# Review of a minibinder series against a DUF6036 domain-containing protein

The target is a DUF6036 domain-containing protein from the TACK group of archaea.

Target sequence: MSLDNTKLLDFLGEVDKELSRRIVVVAVGGTAMTLLKAKPSTIDVDFTIPGEFYDEFEKAKKIVNPGFRVDLFQDGAVFITMLSEDYLKKSKPIRTKLKNIQLRALNPVDIVITKIARLDERDEQDIESCIKKFKIKKSQIIKRAKAIGYSGNDEVFKGNLEIMLKKFFG

Starting minibinder sequence: SEREELLKKKKKLEKFLEAFENRIEAYEKRLAEDAGSDDDDSAHLMRLYFRAKQAYEDAEEEYQEIRRRLQ

Modelled complex:
Amino acid sequence: MSLDNTKLLDFLGEVDKELSRRIVVVAVGGTAMTLLKAKPSTIDVDFTIPGEFYDEFEKAKKIVNPGFRVDLFQDGAVFITMLSEDYLKKSKPIRTKLKNIQLRALNPVDIVITKIARLDERDEQDIESCIKKFKIKKSQIIKRAKAIGYSGNDEVFKGNLEIMLKKFFG
Amino acid sequence: SEREELLKKKKKLEKFLEAFENRIEAYEKRLAEDAGSDDDDSAHLMRLYFRAKQAYEDAEEEYQEIRRRLQ
């Protein structure tokens, strides 16, 4: 099952009703790309949530009980990456009518970095789409990659990075 | 210095390990709830779980090595 922005916002609207205060929620991966209009829909619904808000969002999600998988990460952890502490400041606000959820999407360069670190077959297509949509420069990716906290085995990450940079920038 | 760089990496790994420990537990609960299901969504969840578990195990191994070096 894939979700477009209408279905994503409908889900978040239901979660919003179960919250008792304002919280920050950061969409990542394909969810972030869909909200930023870099792809029409997402199969995976993924968020990273500041630690102080994580349990509240998770509880509300369980009450809503959506018919699709929602993956929650914490404090800038995304897939197998721990992003730099400034991931939240660099994220993009998403305009919504939600009362409690302050929705944000990961910065496109951080989306690319997290997908390079994991790099499955679907990630390669998403990386290309982000680079083209947001006109991401090779230097932006290189600079941001040096700032991340942890992204798995260093040799694997550096190899993935080299391959993707060569493929998309020559 | 080498010690300062090891201490910085130790802190980053501690944050990573804590975040992913909760994540792995959540995957295990979801997999138990989906027990007996044999659809594409269950296979995808299993792949996510194994990748998260592998990343955690690699980070834990590196963390223990850093602790040994800092003794």
């Amino acid at each position: 099952m894939s979700l477009d922005n209408t279905k994503l916002l409908d889900f978040l609207g239901e979660v919003d009703k179960e919250l008792s205060r304002r919280i920050v929620v950061v969409a990542v991966g394909g969810t972030a790309m869909t909200l930023l209009k870099a792809k029409p829909s997402t199969i995976d619904v993924d968020f990273t949530i500041p630690g102080e808000f994580y349990d509240e969002f998770e509880k509300a999600k369980k009450i809503v009980n959506p018919g699709f998988r929602v993956d929650l990460f914490q404090d800038g952890a995304v897939f197998i990456t721990m992003l730099s502490e400034d991931y939240l400041k660099k994220s993009k606000p998403i305009r919504t009518k939600l009362k409690n959820i302050q929705l944000r999407a990961l910065n496109p360069v951080d989306i690319v970095i997290t997908k390079i670190a994991r790099l499955d077959e679907r990630d390669e297509q998403d990386i290309e789409s982000c680079i083209k949509k947001f006109k991401i420069k090779k230097s932006q990716i290189i600079k941001r990659a040096k700032a991340i906290g942890y992204s798995g085995n260093d040799e694997v990450f550096k190899g993935n990075l080299e391959i993707m940079l060569k493929k998309f920038f020559g | 210095s080498e010690r300062e760089e090891l201490l910085k990496k130790k802190k980053k790994l501690e944050k990573f390990l804590e975040a992913f420990e909760n994540r792995i537990e959540a995957y295990e609960k979801r997999l138990a709830e989906d027990a007996g299901s044999d659809d594409d969504d269950s296979a995808h969840l299993m792949r996510l779980y194994f990748r998260a578990k592998q990343a955690y195990e690699d980070a834990e191994e590196e963390y223990q090595e850093i602790r040994r070096r800092l003794q």

Structures and binding effects alike are computed, the latter from how favorably a model rates the interface; nothing here is measured.

## Candidate 1: S42D and D58F

With S42D and D58F introduced, the predicted affinity of the binder for the target holds steady. Both positions lie on the binder's helix 2. One edit adds a negative charge; the other replaces a negative charge with a large aromatic ring. Neither the parent sequence nor this variant yields a pose firm enough to read contacts from, so the structures cannot explain the result. The parent sequence stays as it is, with S42 and D58.

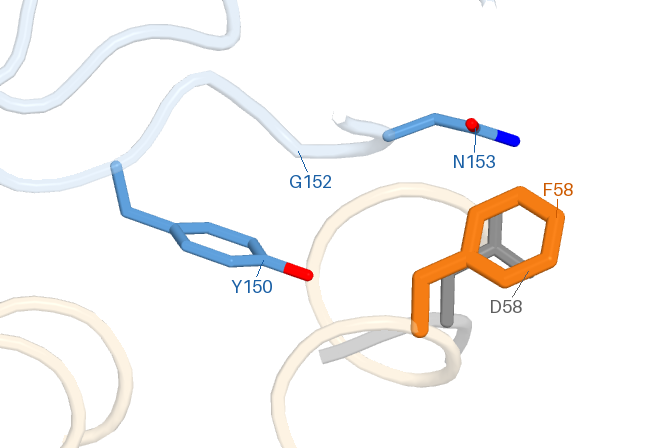
Close-up of D58F on the binder, with target residues Y150, G152 and N153; the old side chain is gray, the new one orange and the target blue. Only one of the repeated predictions is pictured each time, with dashes for its possible hydrogen bonds; the text counts only contacts that most of the models share.

## Candidate 2: K12F and R23Q

In the K12F and R23Q variant, recognition of the target is predicted to be better. Both edits are on helix 1, and a readable pose now appears. F12 rests against the target's M82 and G149, while the side chain of Q23 hydrogen-bonds to the backbone of L72 and Q74 and lies against F73. A plausible reason is that a nonpolar ring suits M82 and a neutral amide suits exposed backbone, though the pair cannot be separated. Both edits are carried forward.

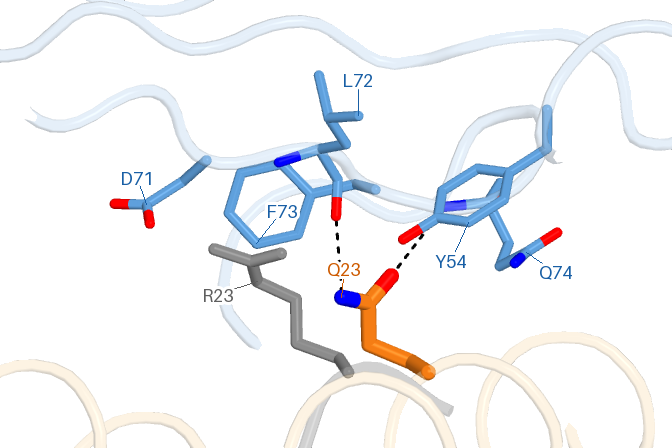
Close-up of R23Q on the binder, with target residues Y54, D71, L72, F73 and Q74.

## Candidate 3: F16L

With F16L, the binder likely ranks below the parent sequence. F16 sits on helix 1, where its ring covers the target's T81 and M82. With leucine there, the model no longer settles on a dependable pose, so no replacement contacts can be read. Leucine is also nonpolar, but it is smaller and lacks the aromatic ring; that loss of surface may be what hurts. F16 stays.

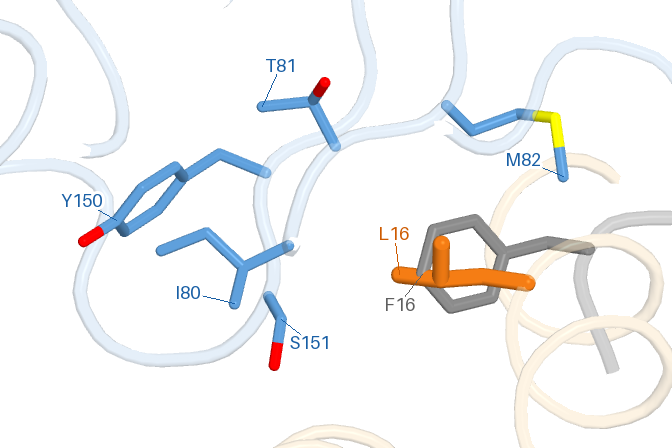
Close-up of F16L on the binder, with target residues I80, T81, M82, Y150 and S151.

## Candidate 4: F16S and F20I

With F16S and F20I introduced, the affinity of the binder for the target is predicted to fall. In the parent sequence, F16 covers T81 and M82, and F20, further along helix 1, meets A77 and I80. The variant has no reliable pose, so the fate of these contacts is unknown. Serine is small and polar, a poor substitute for a ring against nonpolar side chains, which probably contributes. How much F20I adds cannot be told. Both phenylalanines stay.

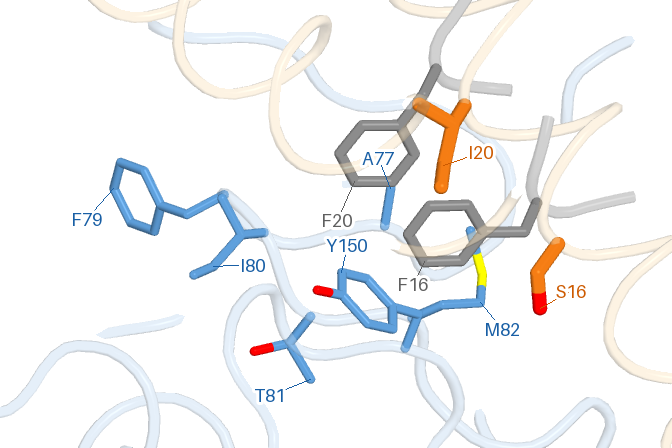
Close-up of F16S and F20I on the binder, with target residues A77, F79, I80, T81, M82 and Y150.

## Candidate 5: A55M

In the A55M variant, recognition of the target is predicted to be intact, no better and no worse than before. A55 is on helix 2, just within reach of the target's I80; the longer, nonpolar M55 makes fuller contact with it. Elsewhere, K15 gains a salt bridge with E85, but F20 loses its contact with I80, R30 its salt bridge with D71, and H44 its hydrogen bond to R69. These gains and losses may roughly cancel. A55 is retained.

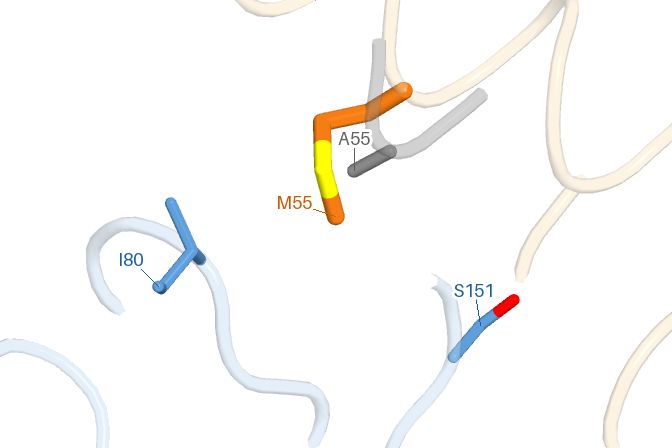
Close-up of A55M on the binder, with target residues I80 and S151.

## Candidate 6: A19V and D58N

With A19V and D58N, the binder likely ranks far above the parent sequence. On helix 1, position 19 moves from touching Q74 to packing against D75 and M82. On helix 2, D58 has only a marginal contact with N153, whereas the side chain of N58 hydrogen-bonds to the backbone of G152. K9 also gains a salt bridge with D154. Valine's extra nonpolar surface probably suits M82, but the edits arrive together and the large gain cannot be divided between them. Both are carried forward.

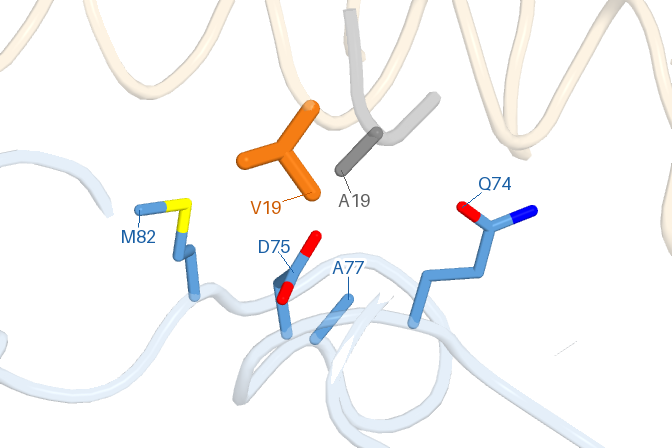
Close-up of A19V on the binder, with target residues Q74, D75, A77 and M82.

## Candidate 7: K15E and A55L

With K15E and A55L introduced, the affinity of the binder for the target is predicted to fall. K15, on helix 1, packs against M82; E15 loses that contact and leaves a negative charge near the target's E85. L55 still meets I80, as A55 does, but F20 no longer does. Repulsion between E15 and E85 is a likely contributor, though the pairing leaves A55L's share open. K15 and A55 stay.

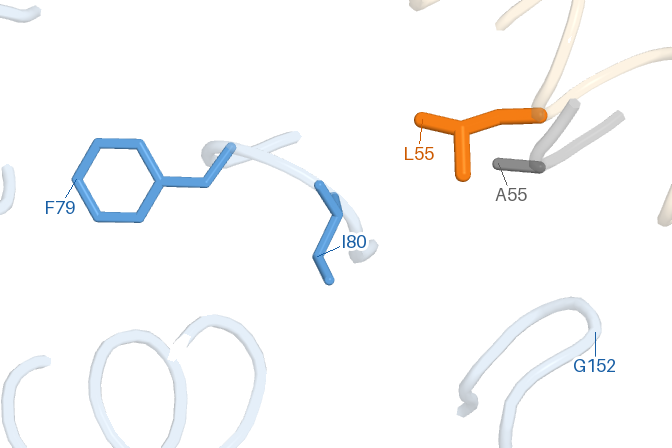
Close-up of A55L on the binder, with target residues F79, I80 and G152.

## Candidate 8: H44E

In the H44E variant, recognition of the target is predicted to be poorer. H44, on helix 2, lies against R69 and D71 and hydrogen-bonds to D71. E44 keeps only the contact with R69. Some neighboring contacts go too, including F12 with Y150 and R51 with F79. Glutamate shares D71's negative charge, so it is probably a poor partner for that residue. H44 stays.

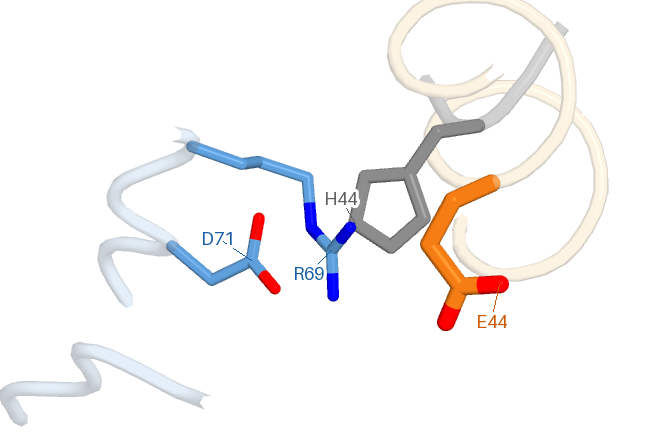
Close-up of H44E on the binder, with target residues R69 and D71.

## Candidate 9: Q23F

With Q23F, the binder likely ranks below the parent sequence. Q23 hydrogen-bonds through its side chain to the backbone of L72 and Q74 while resting on F73. F23 keeps the contact with F73 but loses both hydrogen bonds, which a phenylalanine side chain cannot make. V19 also gives up D75 and M82 for Q74. The lost backbone pairing is the likeliest cost, and the ring does not appear to repay it. Q23 stays.

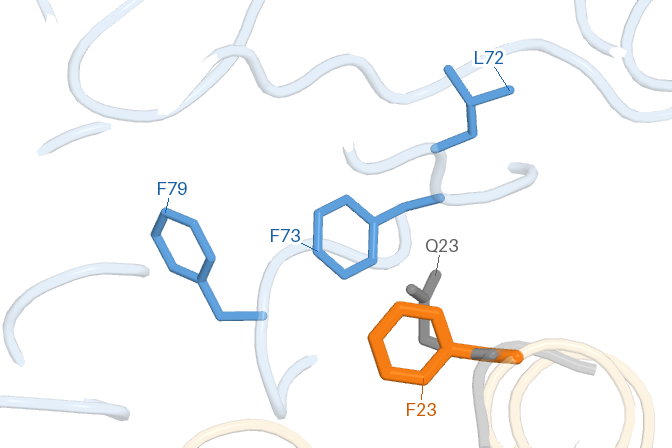
Close-up of Q23F, with the old binder laid onto the new pose and target residues L72, F73 and F79.

## Candidate 10: H44F

With H44F introduced, the affinity of the binder for the target is predicted to fall. F44 still packs against both R69 and D71, so the aromatic contact survives, but the hydrogen bond to D71 does not. Further away, R51 loses F79, and E62 gains a hydrogen bond to Y150 as the backbone of A59 loses one. The result suggests that polarity matters at position 44 as well as ring shape. H44 stays.

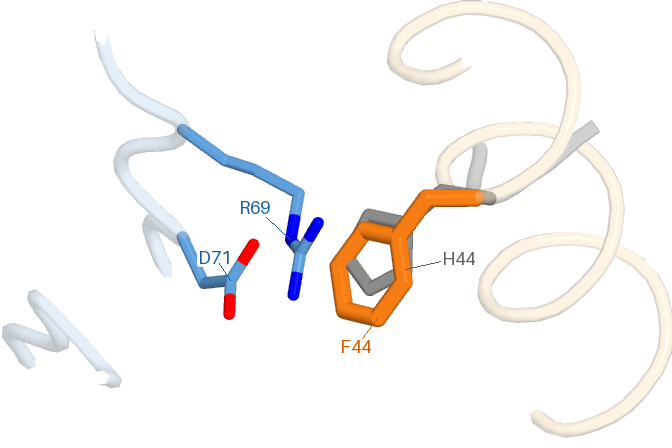
Close-up of H44F on the binder, with target residues R69 and D71.

## Candidate 11: F20Y and E33Y

In the F20Y and E33Y variant, recognition of the target is predicted to be much poorer. F20 packs against A77, I80 and T81. Y20 keeps A77 and hydrogen-bonds to the backbone of F79 and T81, but its packing on I80 is gone. Toward the end of helix 1, E33 trades a salt bridge with K62 for a marginal contact. Adding a polar hydroxyl in a nonpolar patch may be costly, but the two edits are not separated here. F20 and E33 stay.

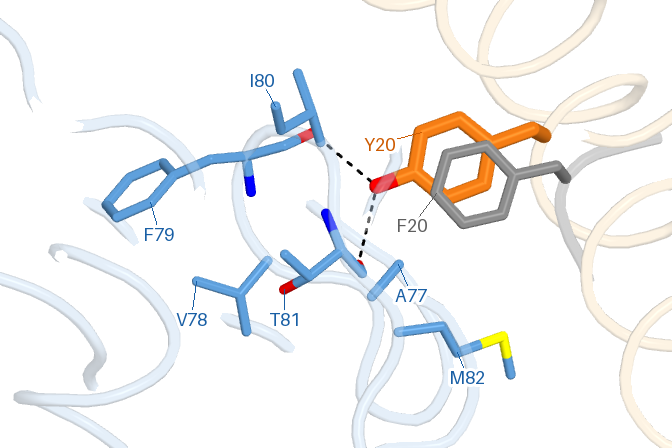
Close-up of F20Y on the binder, with target residues A77, V78, F79, I80, T81 and M82.

## Candidate 12: E33Y and E62R

With E33Y and E62R, the binder likely ranks alongside the parent sequence. Y33 again gives up the salt bridge with K62. On helix 2, E62 touches Y150 but sits near the like-charged D154; R62 instead forms a salt bridge with D154 and hydrogen-bonds to the backbone of G152. However, K9 loses its own salt bridge with D154. The new pairing may simply offset the lost ones. E33 and E62 stay.

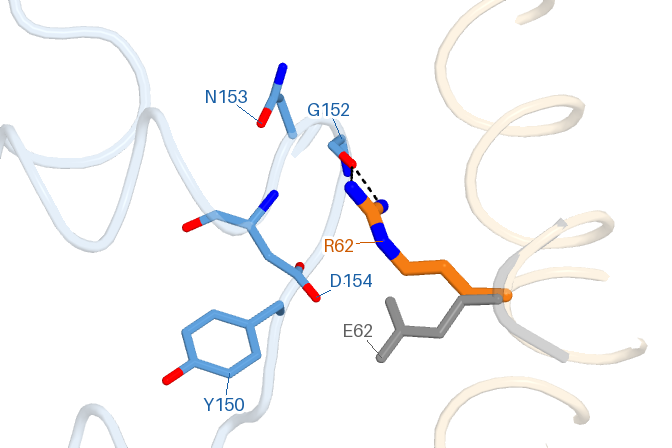
Close-up of E62R on the binder, with target residues Y150, G152, N153 and D154.

## Candidate 13: K15M and H44E

With K15M and H44E introduced, the affinity of the binder for the target is predicted to fall sharply. M15 leaves M82 and lies against E85 without any charge to pair with it. E44 gains a salt bridge with R69 but loses D71, both the packing and the hydrogen bond. Since H44E alone is also predicted to weaken binding, it probably accounts for part of the drop; K15M's share is less certain. K15 and H44 stay.

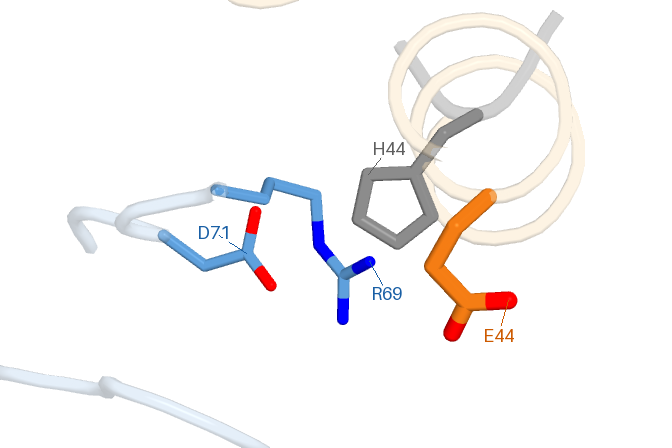
Close-up of H44E on the binder, in the variant that also carries K15M, with target residues R69 and D71.

## Candidate 14: K15R

In the K15R variant, recognition of the target is predicted to be better. K15 packs against M82. R15 keeps that contact, adds one with E85, and hydrogen-bonds through its side chain to the backbone of D75 and L83. Arginine retains the positive charge and can form several hydrogen bonds at once, which probably explains the gain. V19 shifts from D75 to Q74, where N22 and Q23 also make contact. K15R is carried forward.

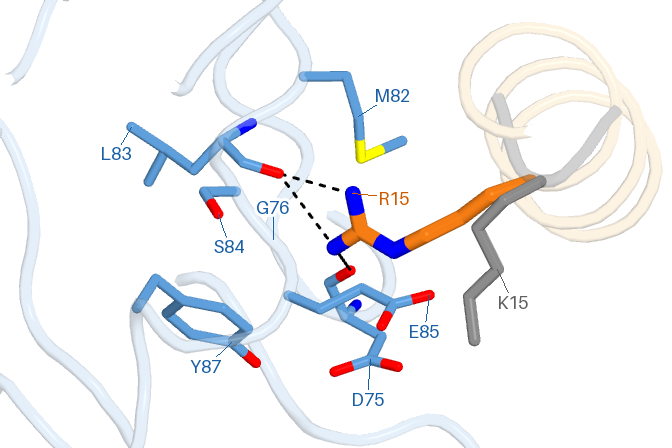
Close-up of K15R on the binder, with target residues D75, G76, M82, L83, S84, E85 and Y87.

## Candidate 15: N22Q and A59N

With N22Q and A59N, the binder likely ranks alongside the parent sequence. Q22, on helix 1, packs against Q74 just as N22 does. On helix 2, A59 grazes S151, and N59 has only similarly slight contact with Y150, S151 and G152. Neither edit changes much at the interface, which fits the level result. N22 and A59 stay.

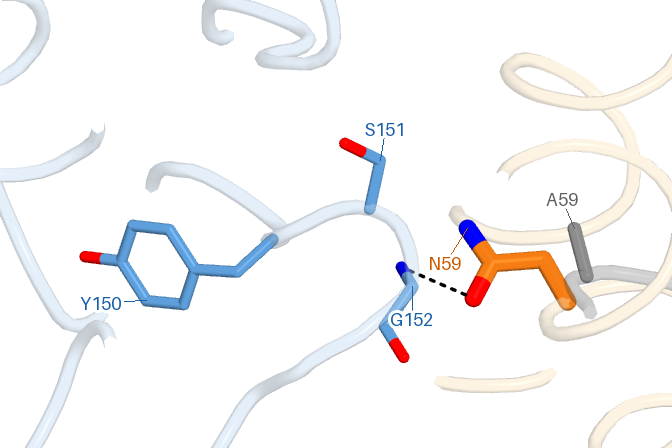
Close-up of A59N on the binder, with target residues Y150, S151 and G152.

## Candidate 16: R15F

With R15F introduced, the affinity of the binder for the target is predicted to fall sharply. F15 still packs against M82, but the hydrogen bonds to the backbone of D75 and L83 disappear, along with the contact to E85. N22 also loses Q74. A phenylalanine side chain has neither the charge nor the hydrogen-bonding groups of arginine, the likeliest reason for the loss. R15 stays.

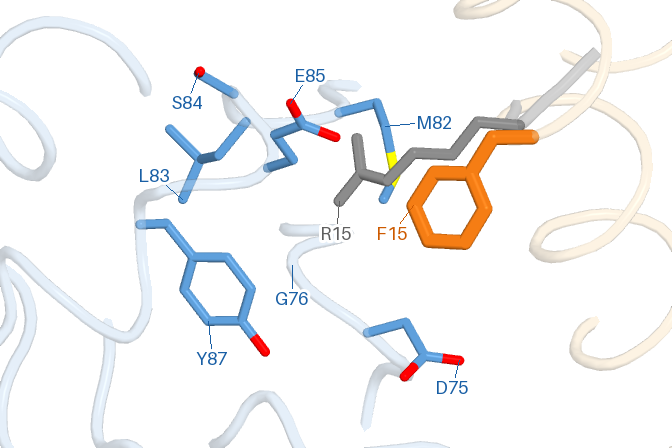
Close-up of R15F on the binder, with target residues D75, G76, M82, L83, S84, E85 and Y87.

## Candidate 17: L48H and A55V

In the L48H and A55V variant, recognition of the target is predicted to be intact, level with the parent sequence. L48, on helix 2, packs against F79. H48 keeps that contact, adds F73 and D71, and hydrogen-bonds to D71. V55 meets I80 as A55 does. Why the added contacts bring no predicted gain is not clear from the structure. L48 and A55 stay.

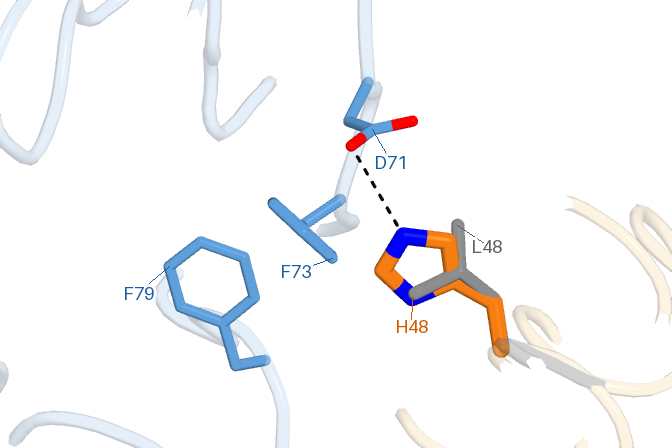
Close-up of L48H on the binder, with target residues D71, F73 and F79.

## The overall best and what this target wants

The overall best is the sequence from candidate 14, which carries K12F, R23Q, A19V, D58N and K15R. It is predicted to bind far better than the starting sequence.

Final binder sequence: SEREELLKKKKFLERFLEVFENQIEAYEKRLAEDAGSDDDDSAHLMRLYFRAKQAYENAEEEYQEIRRRLQ

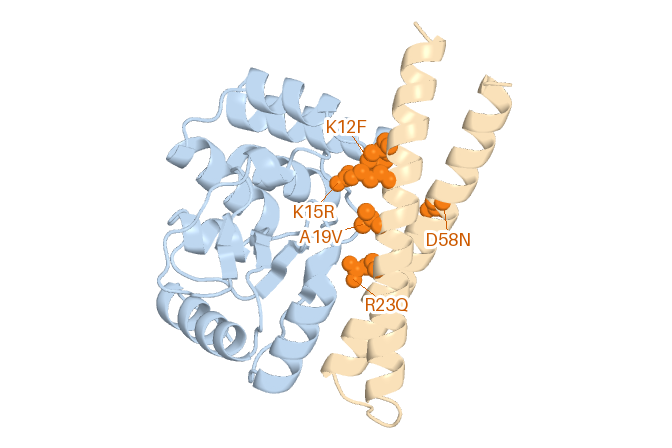
The whole final complex, with the target pale blue, the binder pale orange and the side chains that differ from the start shown as orange spheres.

The predictions favor a helix 1 with a nonpolar face toward the target's A77, I80 and M82. F12, F16, V19 and F20 supply it. Keep F16, since leucine alone there is predicted to weaken binding. Treat F20 with similar care, though its replacements were only tried beside other edits.

Around that face, specific polar side chains appear to matter. Position 23 favors glutamine, which reaches the backbone of L72 and Q74; phenylalanine does not. Position 15 favors arginine, which combines packing on M82 with hydrogen bonds to the backbone of D75 and L83. Avoid phenylalanine there, and be wary of glutamate near E85. Position 44 favors histidine, which both packs against D71 and hydrogen-bonds to it; glutamate and phenylalanine each fall short.

Charge should complement the target's rim: K9 with D154, R30 with E58, E33 with K62 and D41 with R69. Not every such contact looks essential, because E33Y with E62R is predicted to hold level.

Helix 2 offers more freedom. At position 55, alanine and methionine look equivalent, and valine holds level alongside L48H. N58 is worth keeping, though its benefit is not separated from that of V19.